A nanobody against Vibrio 5-hydroxyisourate hydrolase

An arginine supplied the one full positive charge at this site on 5-hydroxyisourate hydrolase from Vibrio. It shared the surface with histidines, leucines and prolines on the strands, and with a short loop and the end of the chain. The binder was a nanobody, and all structures and binding outcomes described here were computed rather than measured.

Target sequence: MPTISCHVLDTAQGLPAPNIDVSLFVLGQQQPIATGITDIDGRVVLDTSNQSIESNTLQLRFYTADYCLAQYKSAFYPFVDVHFTVDPEQRYHIPLLLSPYAYSTYRGS

Starting nanobody: QVQLVESGGGLVQPGGSLRLSCAASGFDFSRSDMYWVRQAPGKGPEWLSHMKPGSGVIKYTDSVKGRFTISRDNAKNTLYLQMNSLKPDDTAVYYCVALVFGDDPEFYWGQGTQVTVSS

The two are predicted to dock like this:
Amino acid sequence: MPTISCHVLDTAQGLPAPNIDVSLFVLGQQQPIATGITDIDGRVVLDTSNQSIESNTLQLRFYTADYCLAQYKSAFYPFVDVHFTVDPEQRYHIPLLLSPYAYSTYRGS
Amino acid sequence: QVQLVESGGGLVQPGGSLRLSCAASGFDFSRSDMYWVRQAPGKGPEWLSHMKPGSGVIKYTDSVKGRFTISRDNAKNTLYLQMNSLKPDDTAVYYCVALVFGDDPEFYWGQGTQVTVSS
């Protein structure tokens, strides 16, 4: 079972991004296999411990709309989707670096 | 380890100028977003300026726009803040902040340098 963690930072303000809902999906499924909310440090761990994952492609969805409206007065990115491949015994750390009109992500450790 | 060391603060009269420096080490300075933040007595931190890596999109908060100029020298791993037309309201501790990538991205803060604007 892969372990998925996220860290959301607001690079326009130099602050972590708390209270962002995050959902994890197996590619092609409508229901999330895990959900969470970023804490005061912008962090969340998505628990996949009771899932049997046959697909090697997962999707994170960061629900960024409310945060962007509150902090930037607009939500150019109402959500951000990140697709990545996984192996069952691996850990995946997925930062999201968010600003009003740009974002970036990479595989951390 | 990441280190940020600010210098150049001091006492200055209203209308005067100061240049702050921030010496950086322990990370790839040329690829880091850099910020100046200040904290006046009894107040929360106030974001002042943001400089992206590269040719650098530069942004300023309205209260310092036109008076303060952020710059960097990647060869010296040093960030600067040129402060002109200083006002008593600019009195604060000034912090250099870096966004550092790695296993996990994080904002790192220096210890700060005191700027006092008084007659």
């Amino acid at each position: 079972m892969p372990t998925i963690s996220c860290h959301v930072l607001d690079t326009a303000q130099g602050l972590p991004a708390p209270n962002i809902d995050v959902s994890l999906f197996v590619l092609g499924q409508q229901q999330p296999i895990a959900t969470g909310i970023t804490d005061i440090d912008g962090r969340v761990v998505l628990d996949t411990s009771n899932q049997s994952i046959e697909s090697n492609t997962l999707q994170l969805r960061f629900y960024t709309a409310d945060y962007c409206l509150a902090q930037y007065k607009s939500a150019f990115y109402p959500f951000v989707d990140v697709h990545f491949t996984v192996d069952p015994e691996q850990r995946y750390h997925i930062p999201l670096l968010l600003s009003p009109y740009a974002y970036s992500t990479y595989r951390g450790s | 380890q990441v280190q940020l060391v600010e210098s150049g603060g001091g006492l200055v009269q209203p209308g005067g100028s100061l240049r702050l420096s921030c010496a950086a080490s322990g990370f790839d300075f040329s690829r880091s977003d850099m910020y100046w933040v200040r904290q006046a007595p009894g107040k929360g931190p106030e974001w002042l300026s943001h400089m992206k890596p590269g040719s650098g999109v530069i942004k300023y908060t309205d209260s310092v726009k036109g008076r303060f100029t952020i710059s960097r020298d990647n060869a010296k791993n040093t960030l600067y803040l040129q402060m002109n037309s200083l006002k008593p309201d600019d009195t604060a501790v000034y912090y250099c902040v870096a966004l550092v990538f790695g296993d996990d991205p994080e904002f790192y803060w220096g210890q700060g340098t005191q700027v006092t604007v008084s007659s």

Residues are numbered sequentially along each chain, not by an antibody scheme. The nanobody met the target mainly through its third hypervariable loop, CDR3. Every swap was made in the nanobody, and each mutant was compared with the parent sequence, meaning the best design up to that point.

The swap D104N altered a CDR3 aspartate that hydrogen-bonded to and rested against the target's His7 and His93, and formed a salt bridge with its Arg43. The mutant was predicted to bind far more weakly than the parent sequence. No reliable binding geometry emerged. Asparagine has nearly the shape of aspartate but no charge, which suggested that this basic patch needed a carboxylate.

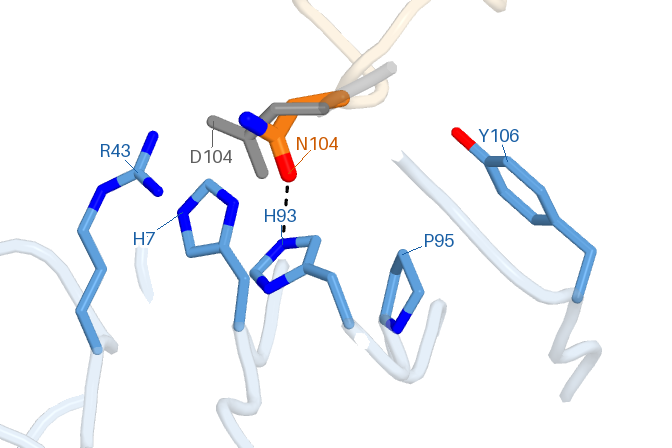
D104N near the target's His7, Arg43 and His93, with the old side chain in gray, the new one in orange and target residues in blue. Throughout, dashed lines are the polar contacts of just the one model drawn; a bond that most other predictions lack is treated as absent in the text.

L99I changed a CDR3 leucine that lay against the target's Thr11. Its computed effect on binding was a large reduction, and the complex could not be modelled with confidence. Isoleucine is just as hydrophobic but branches nearer the backbone, so shape was the likelier problem.

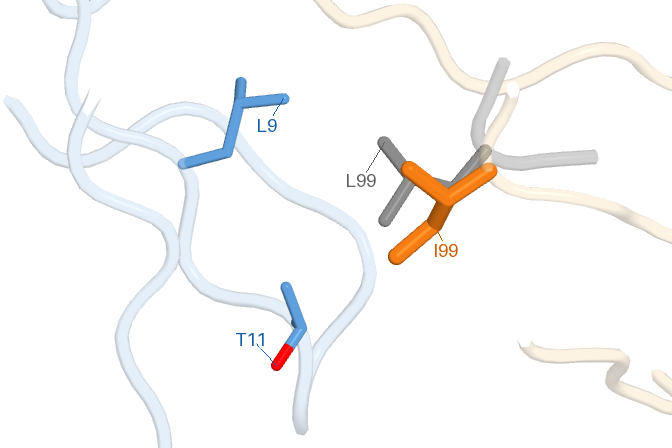
L99I with the target's Leu9 and Thr11.

F101K replaced a CDR3 phenylalanine that packed against the target's Leu97 and Tyr106. The swap was judged stabilizing for predicted binding, and the mutant became the parent sequence. Lysine kept the same partners, while contact with the target's Gly14 passed from the nanobody's Tyr35 to its Trp47. The hydrocarbon stem of lysine could plausibly do the packing while its charged tip stayed in water, though the contacts did not explain the gain.

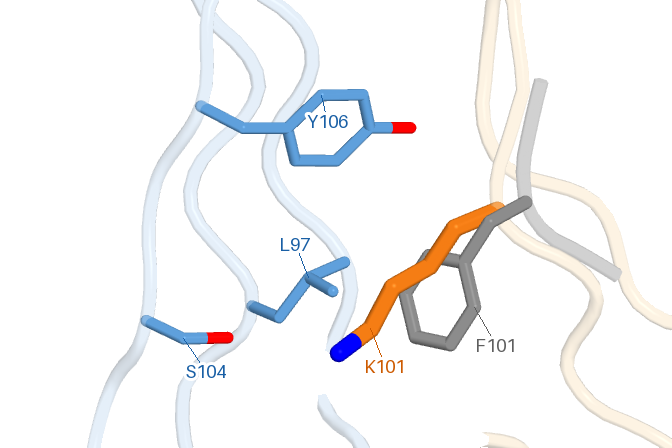
F101K with the target's Leu97, Ser104 and Tyr106.

P105Q removed a CDR3 proline nestled among the target's Leu9, Pro95 and Leu97. The swap appeared highly detrimental to predicted binding and left the nanobody's placement uncertain. A flexible, polar glutamine probably suited this nonpolar patch poorly, and it also gave up the restraint that proline imposes on a loop.

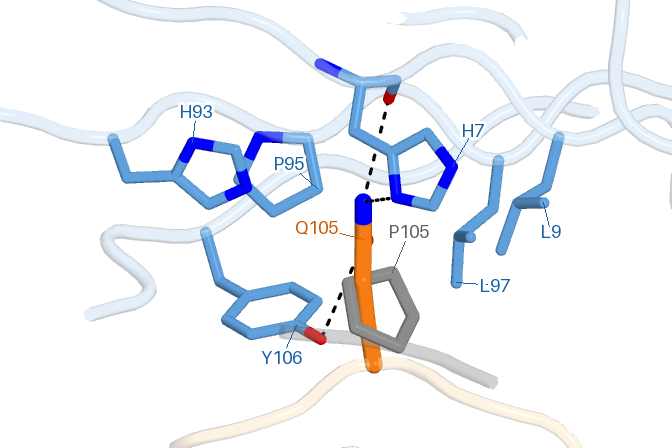
P105Q among the target's His7, Leu9, Pro95 and Leu97.

D104N was then made in the sequence carrying Lys101, where the aspartate still engaged the target's His7, His93 and Arg43. In this background it shifted predicted binding sharply for the worse. Again no dependable complex was found, reinforcing the inference that an amide could not replace the charge.

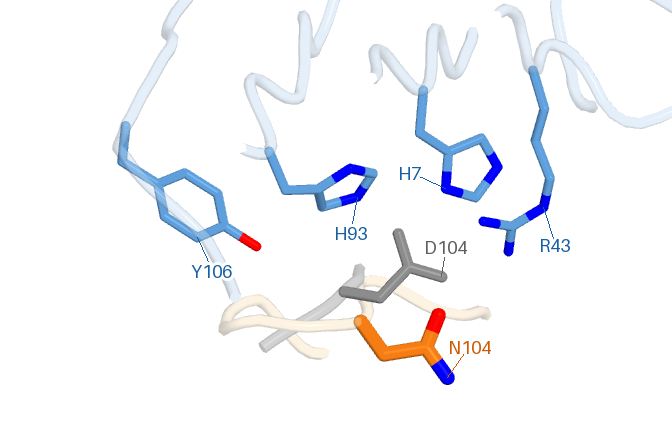
D104N laid onto the earlier design's pose, with the target's His7, Arg43 and His93.

G102R and P105L came together in CDR3. The glycine's backbone had hydrogen-bonded to the target's Tyr106, and the proline had rested on its Leu9, Pro95 and Leu97. The double mutant was expected to bind far more weakly than the parent sequence, and had no well-defined position on the target. Losing the proline was a plausible cause, given P105Q, but the swaps could not be separated.

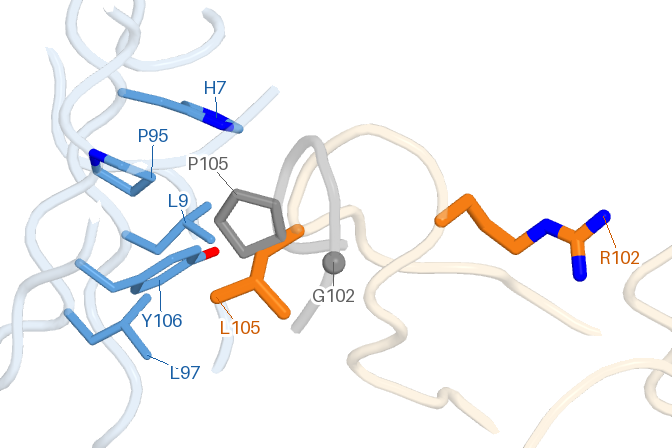
G102R and P105L with the target's Leu9, Pro95, Leu97 and Tyr106.

D104P put proline in place of the aspartate that linked the target's His7, His93 and Arg43. The modelled effect on binding was a steep reduction, with no trustworthy structure to inspect. Proline offers neither charge nor side-chain hydrogen bonds, and it may also have distorted the loop.

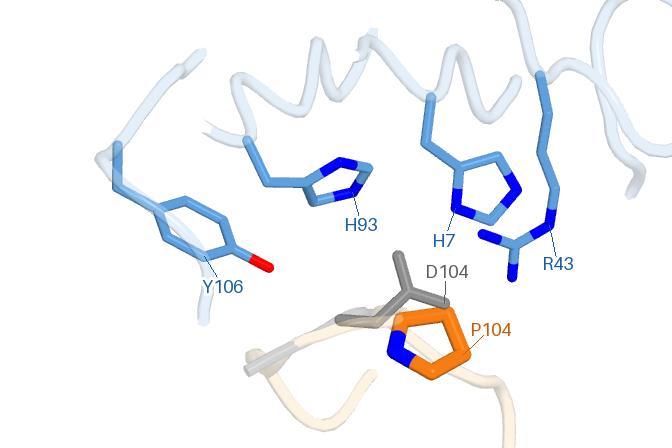
D104P with the target's His7, Arg43 and His93.

D103T changed a CDR3 aspartate that held the target's last residue, Ser109, through a backbone-to-backbone hydrogen bond, a side-chain hydrogen bond and packing. The predicted verdict was strongly destabilizing for binding. Only the backbone bond survived, which suggested that the branched, neutral threonine could not meet the serine as aspartate had.

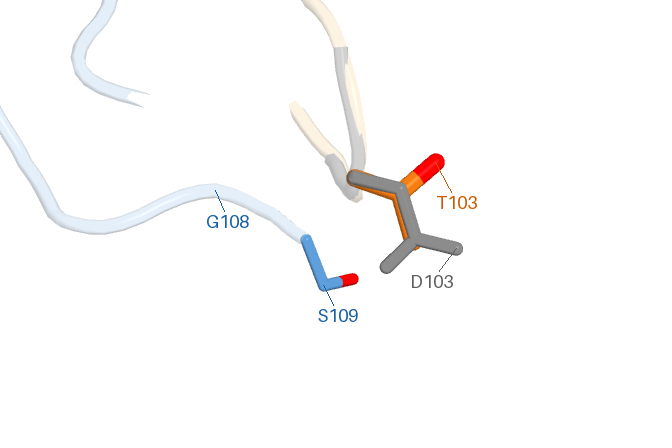
D103T with the target's Gly108 and Ser109.

G102E added an acidic side chain to the glycine whose backbone bonded to the target's Tyr106. It appeared detrimental to predicted binding. The backbone bond persisted and the glutamate found no partner, so the contacts gave no clear reason. A charge partly shielded from water without compensation was one possibility.

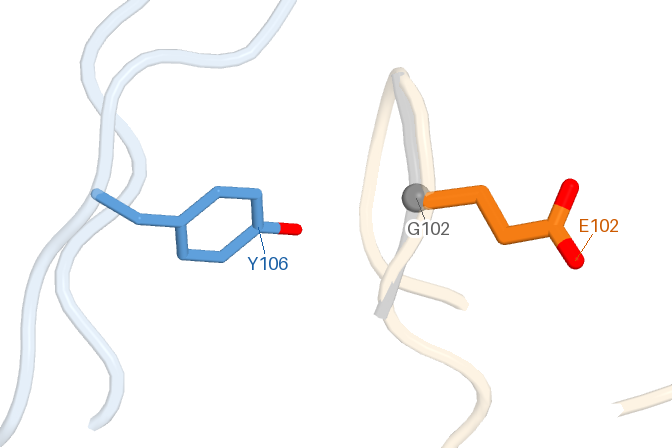
G102E beside the target's Tyr106.

D28T in CDR1 was paired with K52E in CDR2. The nanobody's Asp28 had no lasting contact with the target, and its Lys52 only grazed the target's Ser99. Together the swaps shifted predicted binding favorably, and both entered the parent sequence. Neither new residue held a stable contact. Elsewhere, the nanobody's Tyr35 regained the target's Gly14, and its Asp104 stopped packing against His7 while keeping the hydrogen bond. The gain had no evident structural cause and could not be credited to either swap alone.

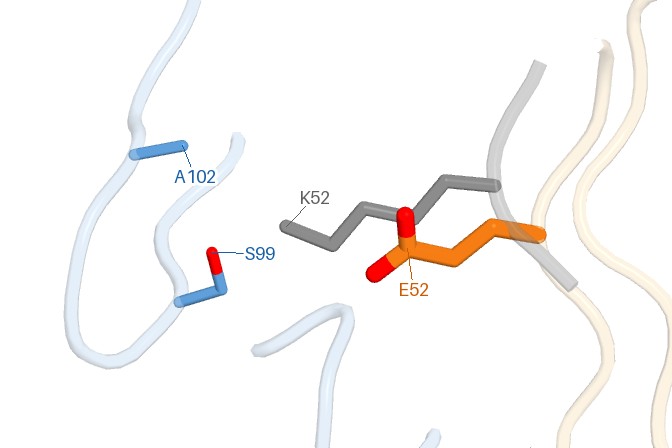
K52E with the target's Ser99 and Ala102.

F107P replaced a CDR3 phenylalanine that covered the target's Leu9, Gly14 and Leu15. The mutant was predicted to bind far more weakly than the parent sequence, and its docking was unresolved. Proline probably could not span this nonpolar surface, and may have bent the backbone as well.

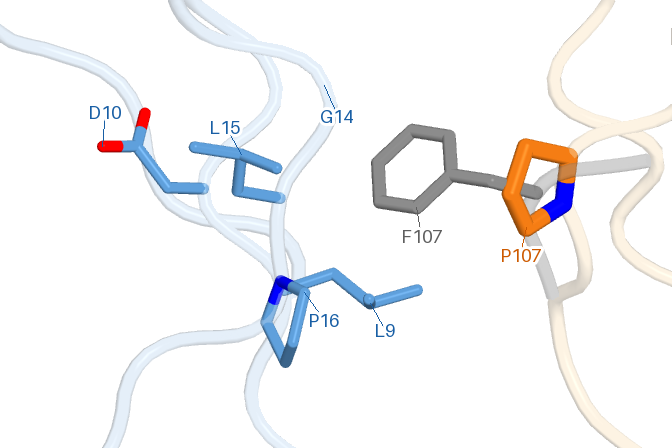
F107P with the target's Leu9, Gly14 and Leu15.

G102A and F107Y combined a methyl group on the glycine bonded to the target's Tyr106 with a hydroxyl on the ring covering its Leu9, Gly14 and Leu15. Their computed effect on binding was a large reduction, and no convincing complex formed in the model. The hydroxyl may have been crowded or buried without a partner, but neither swap was tested alone.

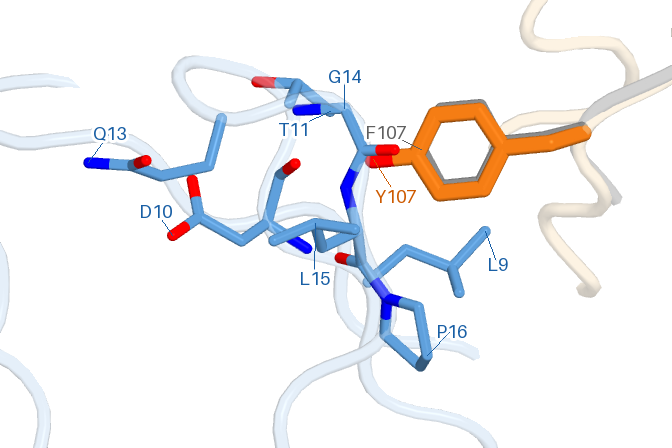
F107Y laid onto the earlier design's pose, with the target's Leu9, Gly14 and Leu15.

Y35G stripped away a CDR1 tyrosine that hydrogen-bonded to the backbone of the target's Thr11 and lay against Thr11 and Gly14. The swap was judged destabilizing for predicted binding. Glycine made no persistent contact, although the nanobody's Asp104 resumed packing on the target's His7. The cost presumably came from loosening the hold on the Thr11 loop.

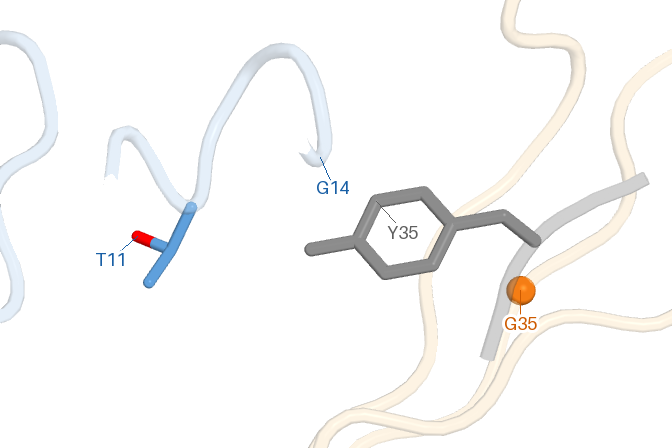
Y35G with the target's Thr11 and Gly14.

E106Q neutralized a CDR3 glutamate that formed a salt bridge with the target's Arg43. It appeared inconsequential for predicted binding, and the parent sequence kept its glutamate. Glutamine merely brushed the target's Leu9 and Arg43. Salt bridges to the same arginine thus seemed unequal in value, perhaps because this one was more exposed to water than that of the nanobody's Asp104.

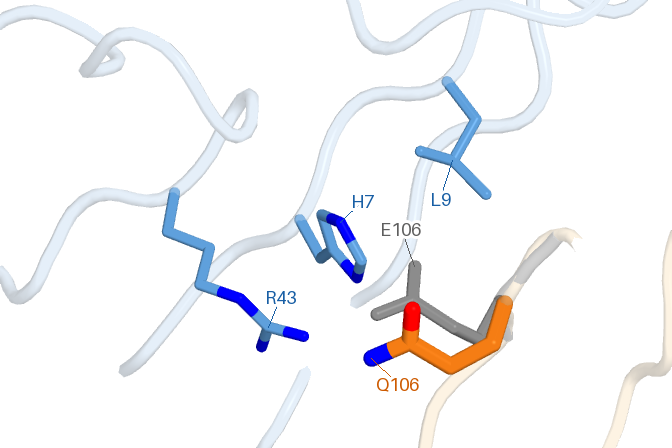
E106Q with the target's His7, Leu9 and Arg43.

G102M placed a long, uncharged side chain on the glycine whose backbone bonded to the target's Tyr106. It shifted predicted binding favorably and was carried into the parent sequence. The backbone bond remained and no new contact appeared, leaving the gain unexplained. The position evidently had room for a side chain, and the contrast with glutamate hinted that a nonpolar one was better suited.

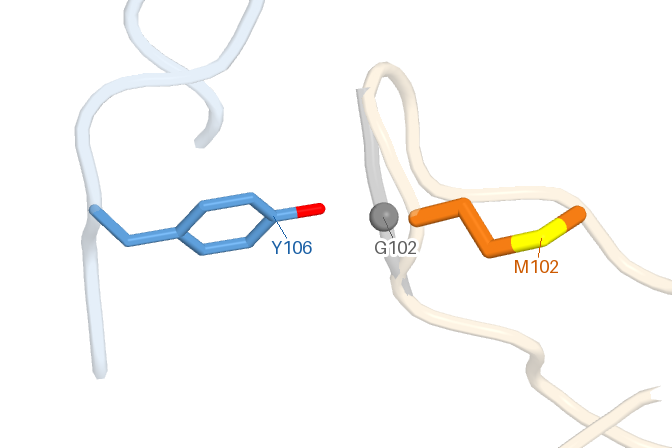
G102M beside the target's Tyr106.

D104S shortened the aspartate that hydrogen-bonded to the target's His7 and His93 and paired with its Arg43. The mutant was expected to bind far more weakly than the parent sequence. Serine kept the histidine bonds but lost the salt bridge, again pointing to the charge. Contacts shifted elsewhere too: the nanobody's His50 lost its bond to the backbone of the target's Thr11, and its Trp47 moved from the target's Leu15 to Gly14.

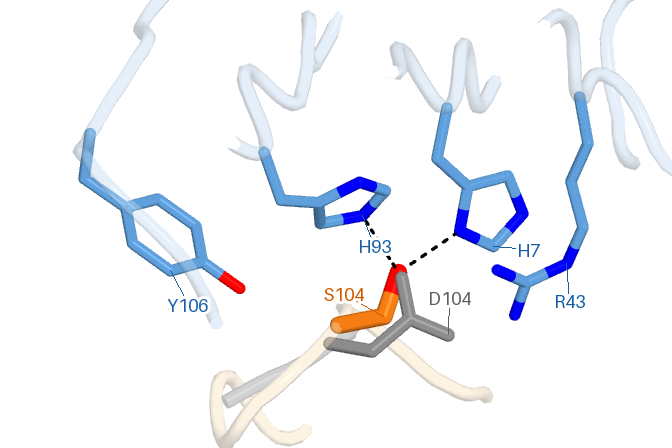
D104S with the target's His7, Arg43 and His93.

D104G and F107A removed both the carboxylate facing the target's His7, His93 and Arg43 and the ring over its Leu9, Gly14 and Leu15. The modelled effect on binding was a severe reduction, with no credible placement of the nanobody. Earlier single swaps suggested that either loss could have sufficed, but their shares here were unknown.

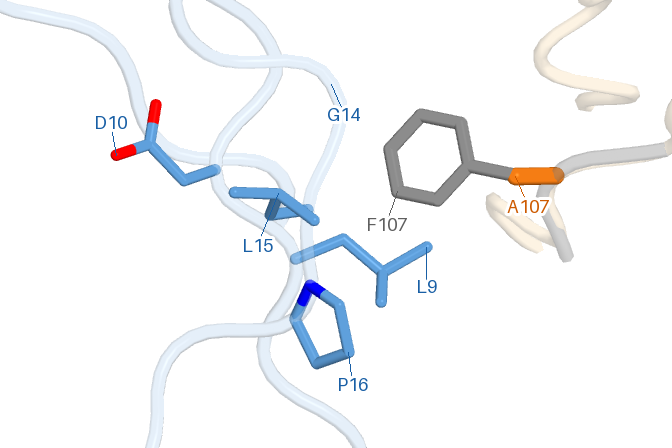
F107A laid onto the earlier design's pose, with the target's Leu9, Gly14 and Leu15.

Y35F took only the hydroxyl from the tyrosine that bonded to the backbone of the target's Thr11 and lay against Thr11 and Gly14. The predicted verdict was strongly destabilizing for binding. Phenylalanine still touched Thr11 but lost the hydrogen bond and the Gly14 contact. Other contacts rearranged, and the nanobody's Pro105 lost its backbone bond to the target's His7. Together with Y35G, this suggested that the hydroxyl helped position the nanobody and that a ring alone was insufficient.

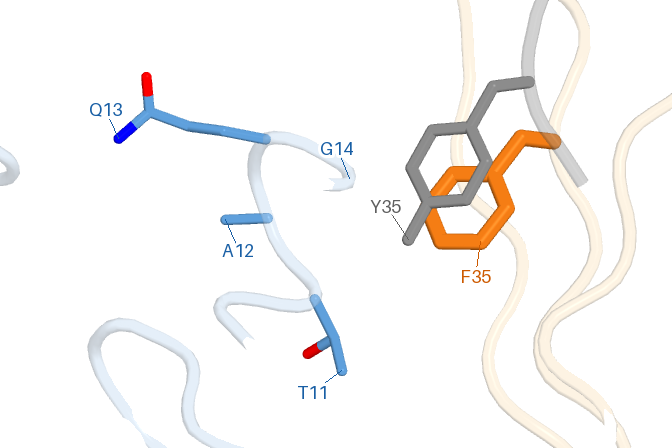
Y35F with the target's Thr11, Ala12, Gln13 and Gly14.

The best design overall carried D28T, K52E, F101K and G102M. It was predicted to bind far better than the starting nanobody, and its interface was modelled with confidence.

Final nanobody: QVQLVESGGGLVQPGGSLRLSCAASGFTFSRSDMYWVRQAPGKGPEWLSHMEPGSGVIKYTDSVKGRFTISRDNAKNTLYLQMNSLKPDDTAVYYCVALVKMDDPEFYWGQGTQVTVSS

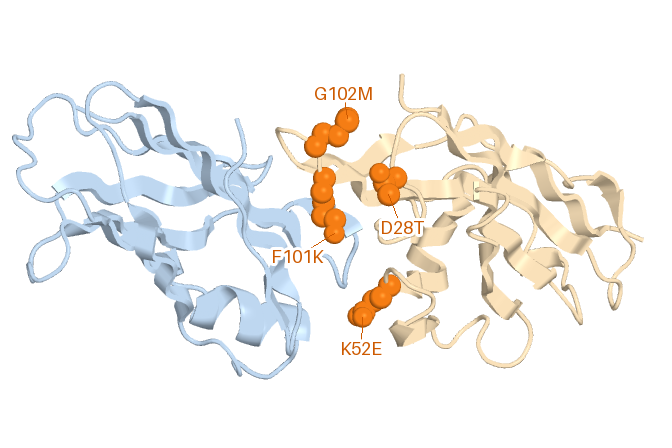
The final complex, with the target in pale blue, the nanobody in pale orange and side chains that differ from the start as orange spheres.

The predictions favored a binder that brought a carboxylate, Asp104, to the target's His7, His93 and Arg43, and covered the nonpolar strand surface with Pro105 and Phe107. They also favored Tyr35, with its hydroxyl, and Leu99 against the target's Thr11, and Asp103 against its Ser109. Beside the target's Tyr106, the binder did best with lysine at 101 and methionine at 102, while its charge at 106 was dispensable. Thr28 and Glu52 were favored as a pair despite lacking stable contacts. The changes to avoid were neutral residues at 104, glutamate at 102, loss of the rings at 105 and 107, and even the seemingly mild L99I, D103T and Y35F.